# Substitutions in a minibinder against trigger factor

The target is the FKBP-type PPIase domain of trigger factor from Chloroherpeton thalassium.

Target sequence: TDIVIGDVQKLDADGTAIVGERQENQSFRLEYMKDDSPFFTALNGVNKGEERRVEVEVKEEDVPEENKKQTFLISVKEIKRMELP

Starting binder sequence: SEFEEVDRIIREGLEFAENKVKNNPGMSLYEIGKEAADRAARRIREEGLKSGRDSNFLFYFFYSYLEAKFKQ

Computed backbone of the complex, before any changes:
């Protein structure tokens, strides 16, 4: 399975980076993602040095509007391959 | 390594969330995702790990997994 290592930057609704909302060296193990999840869709097949946007929409109606959608920019720094012997 | 320890906490957080869905049909995926994220973030902090992952990020990660798997 592949593990993607990257920096995660929160974006606002206009696609602008939210100051102070960046987290470095986050790991994304693809096997923990369902094929139709936004993280899998954005990161599957990604290469070192690329950037991908991941948009997550909360489907529940009784959630505050500010929490219903969040976009992250993932800047890929490393792809780690977990090979079986 | 620190990476593998964080990875373990995330994996266990996903298992926690899945079990919560099965055992609590009245809880929304939003509520369960939030609980799983808070739990995982606390564990990362308690183990002294420098992941940088906060509860807010983990919420969207866990929520998107649950939504994709269980599709409300």
């Amino acid at each position: 399975t592949d593990i993607v290592i990257g920096d995660v930057q929160k974006l606002d609704a206009d696609g602008t980076a939210i100051v102070g909302e960046r987290q470095e060296n986050q790991s994304f193990r693809l096997e923990y993602m369902k094929d139709d999840s936004p993280f899998f869709t954005a990161l599957n097949g990604v290469n070192k040095g690329e950037e991908r946007r991941v948009e997550v929409e909360v489907k529940e109606e009784d959630v505050p509007e500010e929490n219903k959608k969040q976009t992250f920019l993932i800047s890929v720094k490393e792809i780690k391959r977990m090979e079986l012997p | 390594s620190e990476f593998e320890e964080v990875d373990r906490i995330i994996r266990e957080g996903l298992e926690f969330a899945e079990n919560k869905v099965k055992n609590n049909p009245g809880m929304s995926l939003y509520e369960i995702g939030k609980e799983a994220a808070d739990r995982a973030a606390r564990r990362i902090r308690e183990e002294g790990l420098k992941s940088g992952r906060d509860s807010n990020f983990l919420f969207y990660f866990f929520y998107s997994y649950l939504e994709a798997k269980f599709k409300q």

All structures and binding effects described here are predicted by computation, not measured.

## Round 1: Phe3→His and Lys69→Ala

Is binding diminished when the starting binder takes Phe3→His and Lys69→Ala?

Prediction: No, it is enhanced, and this variant becomes the parent for further substitutions. In the binder's first helix, His3 keeps phenylalanine's contact with target Ser27 but not Ile3 or Ile5. In its third helix, Ala69 still meets target Lys34, possibly relieving repulsion between two lysines.

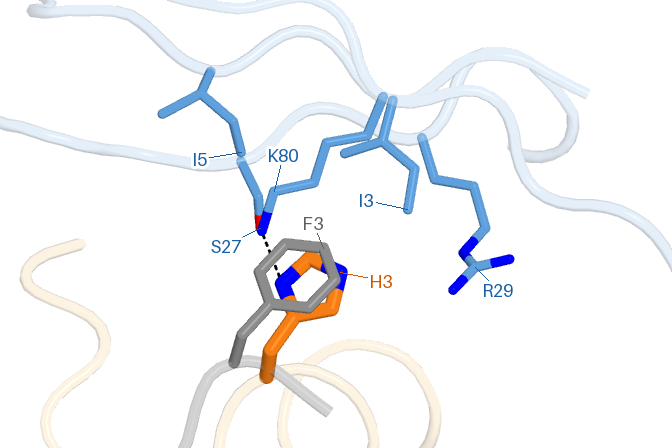
Phe3→His near target Ile3, Ile5 and Ser27, with the old side chain gray, the new one orange and target residues blue. In every panel, a dashed line is a polar contact in that particular model; the description keeps to bonds found in a majority of the models.

## Round 2: Arg53→Ala and Tyr63→Leu

Do Arg53→Ala and Tyr63→Leu do anything to binding at all?

Prediction: Yes, they weaken it. Binder loop residue 53 loses its hydrogen bonds to target Ser27. On the third helix, Leu63 still touches target Val58 but lacks tyrosine's hydrogen bonds to Glu60 and the Lys59 backbone. Either loss could matter.

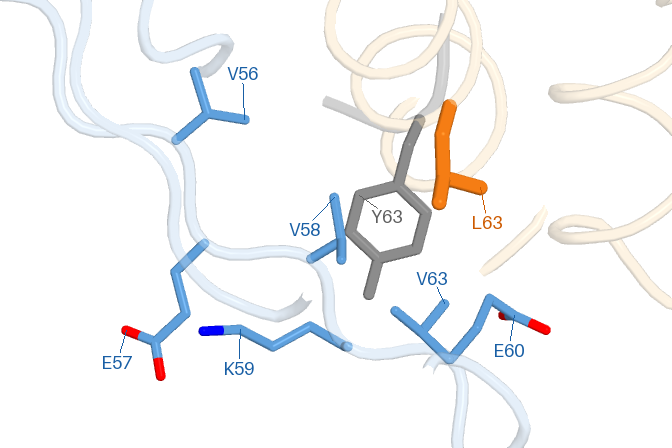
Tyr63→Leu beside target Val58, Lys59 and Glu60.

## Round 3: Tyr63→Val and Lys71→Ala

Would Tyr63→Val with Lys71→Ala hurt the binder's grip?

Prediction: Yes, it would weaken binding greatly. Val63 reaches only target Val58, the binder's tail loses its salt bridge from Lys71 to target Asp36, and the binder shifts. Removing both polar anchors may explain the movement.

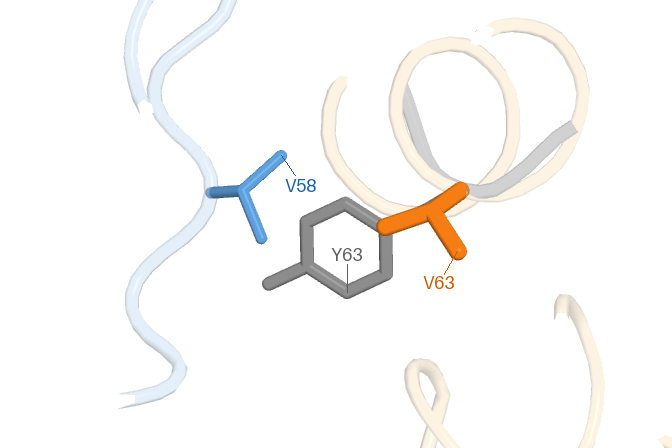
Tyr63→Val beside target Val58, with the old binder laid onto the new pose.

## Round 4: Ser64→Asn and Ala68→Leu

How does the variant with Ser64→Asn and Ala68→Leu compare with the parent in affinity?

Prediction: It falls short. On the third helix, Asn64 stays against target Pro38 and trades Val56 for Phe39, while binder Leu68 meets the same residues as alanine did. This stretch may fit too closely for larger side chains.

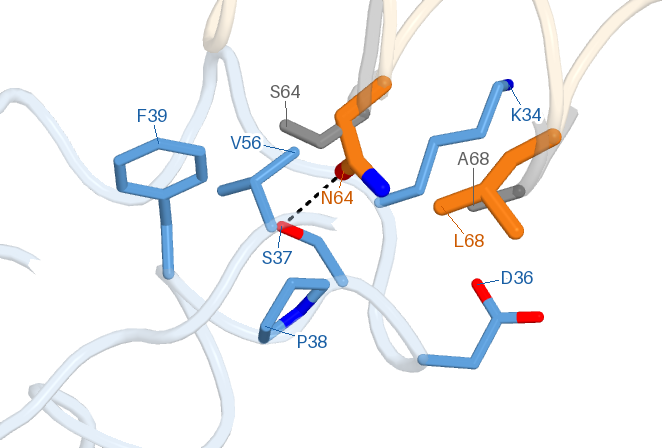
Ser64→Asn and Ala68→Leu near target Lys34, Pro38, Phe39 and Val56.

## Round 5: Tyr30→Trp and Phe57→Asp

Is binding diminished by Tyr30→Trp and Phe57→Asp?

Prediction: No, it is about the same, and the parent stays. Asp57 abandons phenylalanine's hydrophobic contacts with target Val8, Phe28, Phe39 and Phe72. On the second helix, Trp30 loses a backbone hydrogen bond to target Glu60 and adds contact with Asp62. The binder docks differently, so this does not show that aspartate suits the hydrophobic patch.

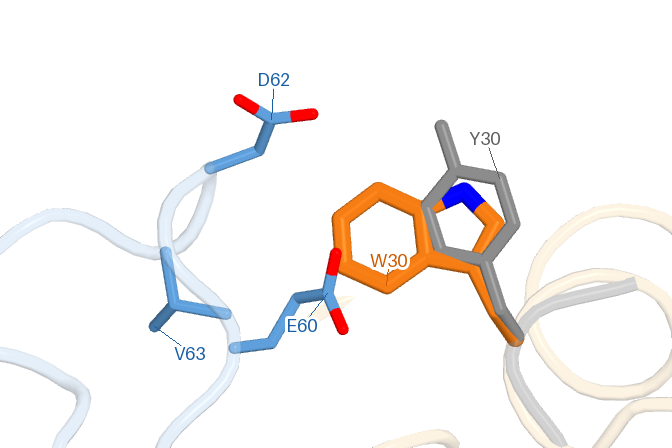
Tyr30→Trp near target Glu60, Asp62 and Val63, with the old binder laid onto the new pose.

## Round 6: Tyr63→Lys and Glu67→Tyr

Do Tyr63→Lys and Glu67→Tyr have any effect on binding?

Prediction: Yes, they weaken it severely. In the parent, these third-helix residues lie along target Val58, Lys59 and Glu60. The variant cannot be placed reliably, leaving its contacts unknown.

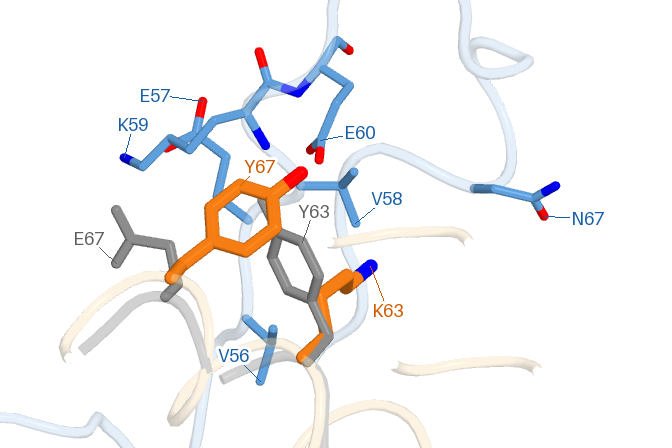
Tyr63→Lys and Glu67→Tyr near target Val58, Lys59 and Glu60, with the variant laid onto the parent's pose.

## Round 7: His3→Glu and Ser64→Leu

Would His3→Glu with Ser64→Leu loosen the binder's hold?

Prediction: Yes, by a wide margin. Glu3 swaps contact with target Ser27 for a salt bridge to Lys80, and binder Leu64 adds target Phe39. However, binder Ser28 and Tyr30 stop packing against target Glu60, suggesting that the new contacts disturb the wider fit.

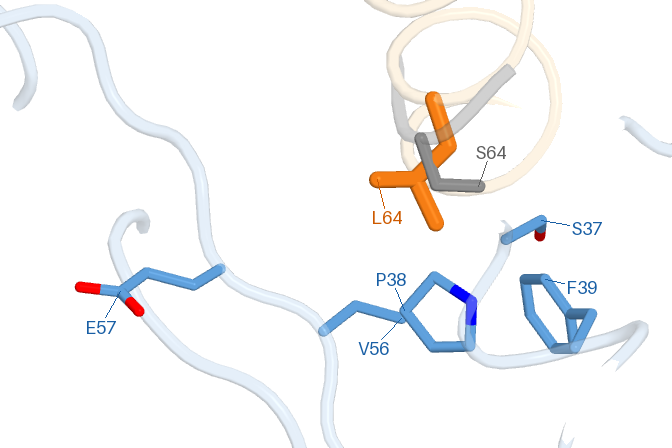
Ser64→Leu beside target Pro38, Phe39 and Val56.

## Round 8: Ser64→Arg and Ala68→Asn

How does affinity with Ser64→Arg and Ala68→Asn compare with the parent's?

Prediction: It falls far short. Arg64 loses target Val56 and brings a positive charge near target Lys59. Asn68 keeps target Lys34 but loses Asp36 and Ser37. Both crowding and repulsion are plausible causes.

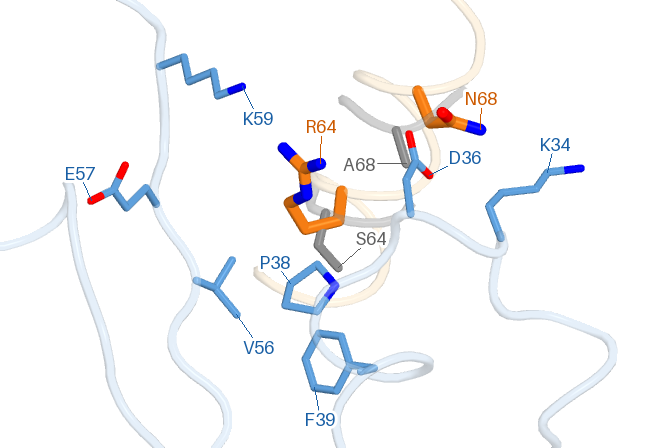
Ser64→Arg and Ala68→Asn near target Lys34, Pro38 and Lys59.

## Round 9: Ser28→Thr and Tyr65→Gln

Is binding diminished in the variant with Ser28→Thr and Tyr65→Gln?

Prediction: No, it is enhanced, and both substitutions carry forward. Where Tyr65 leans on target Tyr32 and Lys34, Gln65 touches target Met33 and hydrogen-bonds to Ser37 and the Lys34 backbone. Its flexible amide appears to suit these polar groups. Binder loop residue Thr28 remains against target Glu60 and may also contribute.

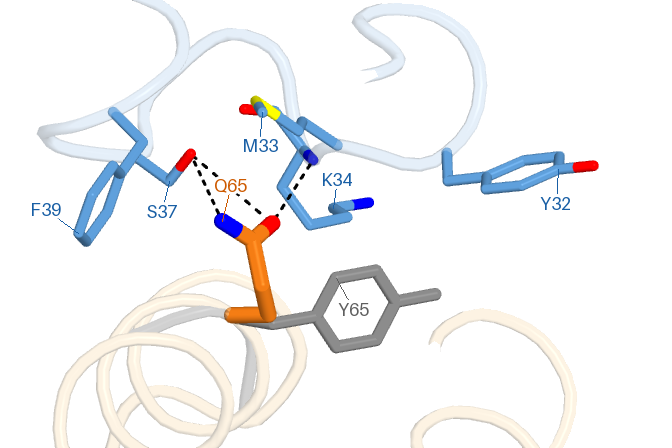
Tyr65→Gln among target Tyr32, Met33, Lys34 and Ser37.

## Round 10: Arg11→Met and Tyr63→Arg

Do Arg11→Met and Tyr63→Arg change binding at all?

Prediction: Yes, they weaken it. Met11 preserves the first helix's contact with target Tyr32. Arg63 forms a salt bridge with target Glu60 but gives up Val58 and the Lys59 backbone. Charge pairing seems a poor replacement for tyrosine's ring and hydroxyl.

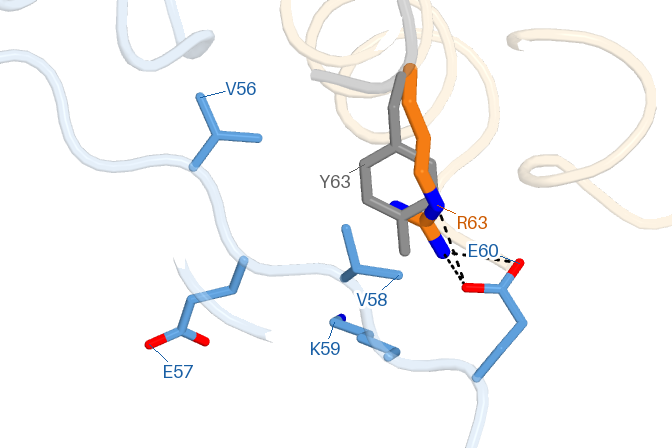
Tyr63→Arg beside target Val58, Lys59 and Glu60.

## Round 11: Gly52→His and Ser64→Met

Would Gly52→His with Ser64→Met hurt the binder's grip?

Prediction: Yes, severely. Loop residue 52 only grazes the target before and after. Met64 adds target Phe39, but binder His3 and Glu67 lose their packing against target Ser27 and Lys59, respectively. Bulk at position 64 is again suspect, though glycine's flexibility could also matter.

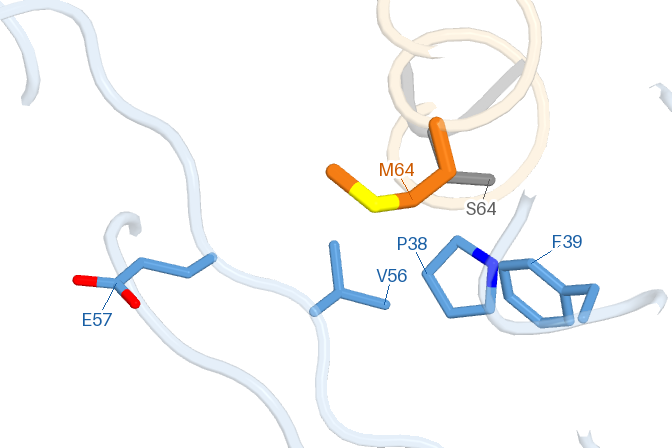
Ser64→Met beside target Pro38, Phe39 and Val56.

## Round 12: Asn56→Arg and Ala68→Tyr

Where do Asn56→Arg and Ala68→Tyr leave affinity relative to the parent?

Prediction: It is lower. Arg56 replaces a hydrogen bond to target Lys10 with a potentially repulsive positive charge. Tyr68 trades target Lys34 for Pro38, and its ring may be too large for the site.

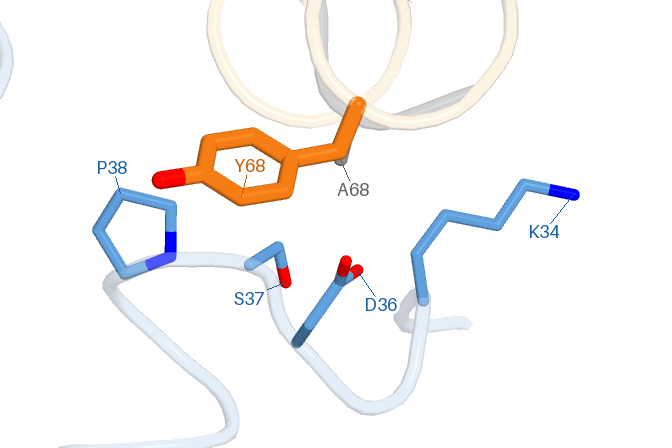
Ala68→Tyr near target Lys34, Asp36, Ser37 and Pro38.

## Round 13: Ser51→Asn and Tyr60→Asp

Is binding diminished by Ser51→Asn and Tyr60→Asp?

Prediction: Yes, greatly, and no dependable bound arrangement emerges. In the parent, loop residue Ser51 hydrogen-bonds to target Gln26, and third-helix Tyr60 rests against target Val56, Gln70 and Phe72. A short, charged aspartate probably suits that partly hydrophobic surface poorly.

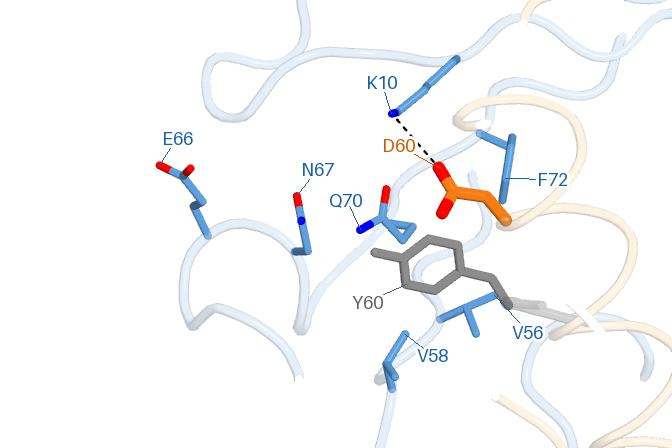
Tyr60→Asp near target Val56, Gln70 and Phe72.

## Round 14: Asp7→Tyr and Tyr30→Leu

Do Asp7→Tyr and Tyr30→Leu do anything to binding?

Prediction: Yes, they weaken it. On the first helix, Tyr7 lies against target Ile3, Ser27 and Arg29 but forfeits the salt bridge to that arginine. Leu30 keeps target Glu60 while losing Val58 and Val63. The added packing apparently fails to offset these losses.

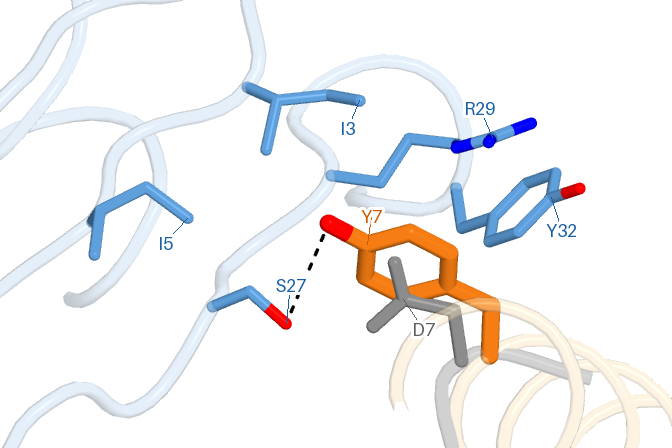
Asp7→Tyr beside target Ile3, Ser27 and Arg29.

## Round 15: Asn56→Gln and Phe57→Trp

Would Asn56→Gln with Phe57→Trp loosen the binder's hold?

Prediction: No, binding should hold steady, and the parent is retained. Gln56 preserves the hydrogen bond to target Lys10. Trp57 still covers target Val8, Phe28 and Phe72, losing Phe39 but hydrogen-bonding to Gln26. Conserving an amide and an aromatic ring may explain the tolerance.

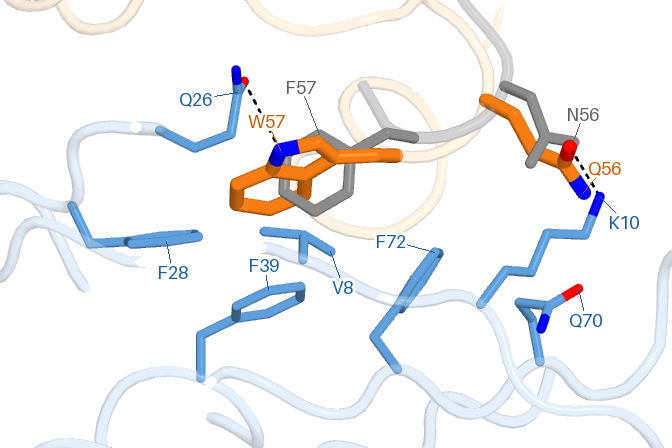
Phe57→Trp and Asn56→Gln near target Lys10, Gln26, Phe28 and Phe72.

## Round 16: Tyr30→His and Tyr60→Gln

How does the variant with Tyr30→His and Tyr60→Gln compare with the parent in affinity?

Prediction: It falls short. His30 keeps its backbone hydrogen bond but no longer packs against target Val58 or Glu60. Gln60 retains tyrosine's partners, including the backbone of target Asn67. Both smaller side chains may cover the target less fully.

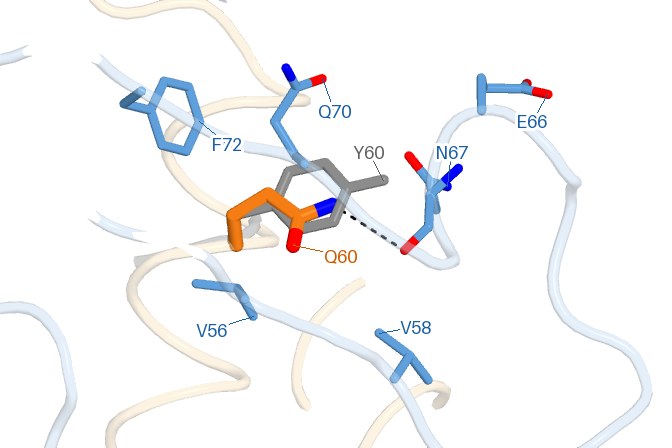
Tyr60→Gln near target Val56, Asn67, Gln70 and Phe72.

## Round 17: His3→Glu and Gln65→Tyr

Is binding diminished with His3→Glu and Gln65→Tyr?

Prediction: Yes, it is diminished. Glu3 leaves target Ile5 and Ser27 and finds no lasting partner. Tyr65 returns to target Tyr32 and Lys34, giving up glutamine's hydrogen bonds. This agrees with round 9, although neither round isolates position 65.

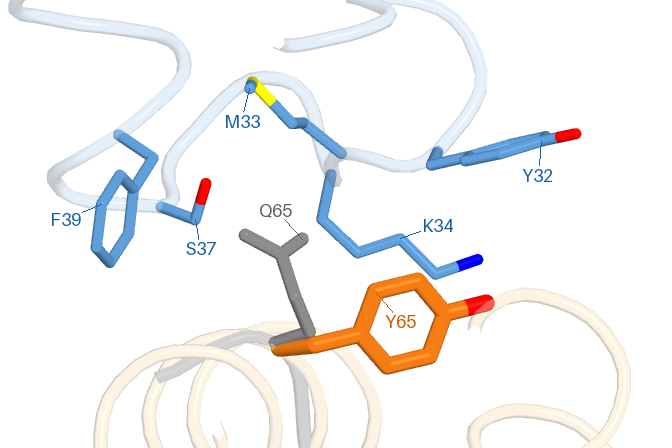
Gln65→Tyr among target Tyr32, Met33, Lys34 and Ser37.

## Round 18: Arg11→Lys and Glu67→Arg

Do Arg11→Lys and Glu67→Arg affect binding at all?

Prediction: Yes, they strengthen it, giving a new parent. Lys11 still touches target Tyr32, and Arg67 still touches target Lys59 despite now sharing its charge. The contacts do not explain the gain.

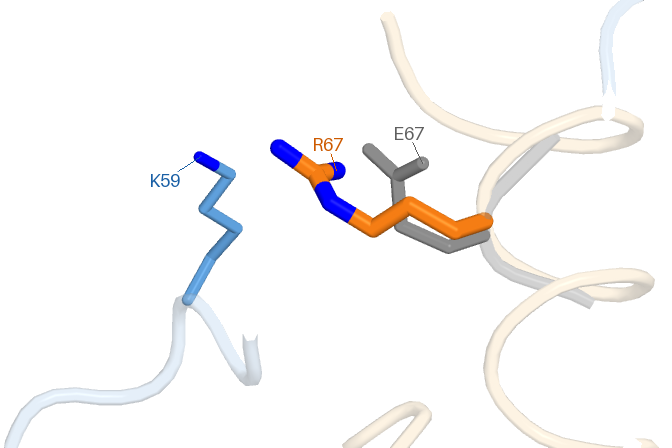
Glu67→Arg beside target Lys59.

## Round 19: Arg53→Pro and Tyr60→Phe

Would Arg53→Pro with Tyr60→Phe hurt the binder's grip?

Prediction: No, it would improve it, and both are kept. Phe60 lacks the hydroxyl that bonds to the backbone of target Asn67, but packs against target Asn67 and Lys69 as well as Val56, Gln70 and Phe72. Binder Tyr30 now hydrogen-bonds to that asparagine. Pro53 loses arginine's bond to target Ser27 but may stiffen the binder's loop.

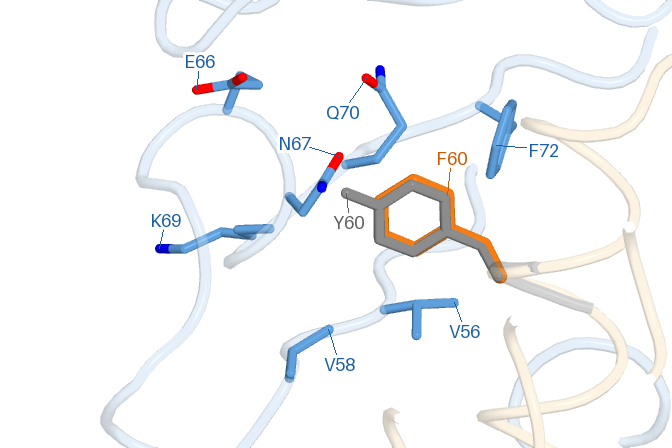
Tyr60→Phe among target Val56, Asn67, Lys69, Gln70 and Phe72.

## What does this target want from a binder?

The best design comes from round 19 and is predicted to bind far better than the start. It carries Phe3→His, Arg11→Lys, Ser28→Thr, Arg53→Pro, Tyr60→Phe, Tyr65→Gln, Glu67→Arg and Lys69→Ala.

Final binder sequence: SEHEEVDRIIKEGLEFAENKVKNNPGMTLYEIGKEAADRAARRIREEGLKSGPDSNFLFFFFYSQLRAAFKQ

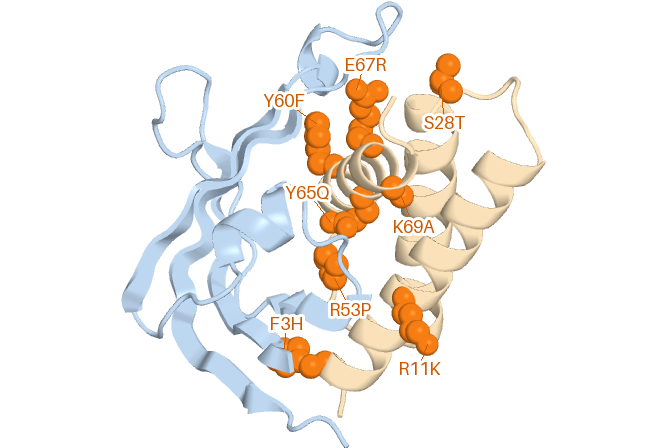
The final complex, with the target pale blue, the binder pale orange and side chains that differ from the start as orange spheres.

The predictions favor an aromatic face on the binder's third helix, although paired substitutions make each preference an inference. Phe57, Phe60 and the unvaried Phe61 cover the hydrophobic surface around target Phe39, Val56 and Phe72. Binder Tyr63 combines packing with hydrogen bonds along target Val58 to Glu60, and every variant replacing it fares worse.

Around that face, they favor small residues at binder positions 64 and 68, an amide at 56 facing target Lys10, and glutamine at 65 facing target Ser37. From the other helices, they favor Asp7 opposite target Arg29 and a large aromatic at 30 near target Glu60 and Val63. They argue against bulk at binder positions 64 and 68, arginine at 56, glutamate at 3, and aspartate or glutamine at 60.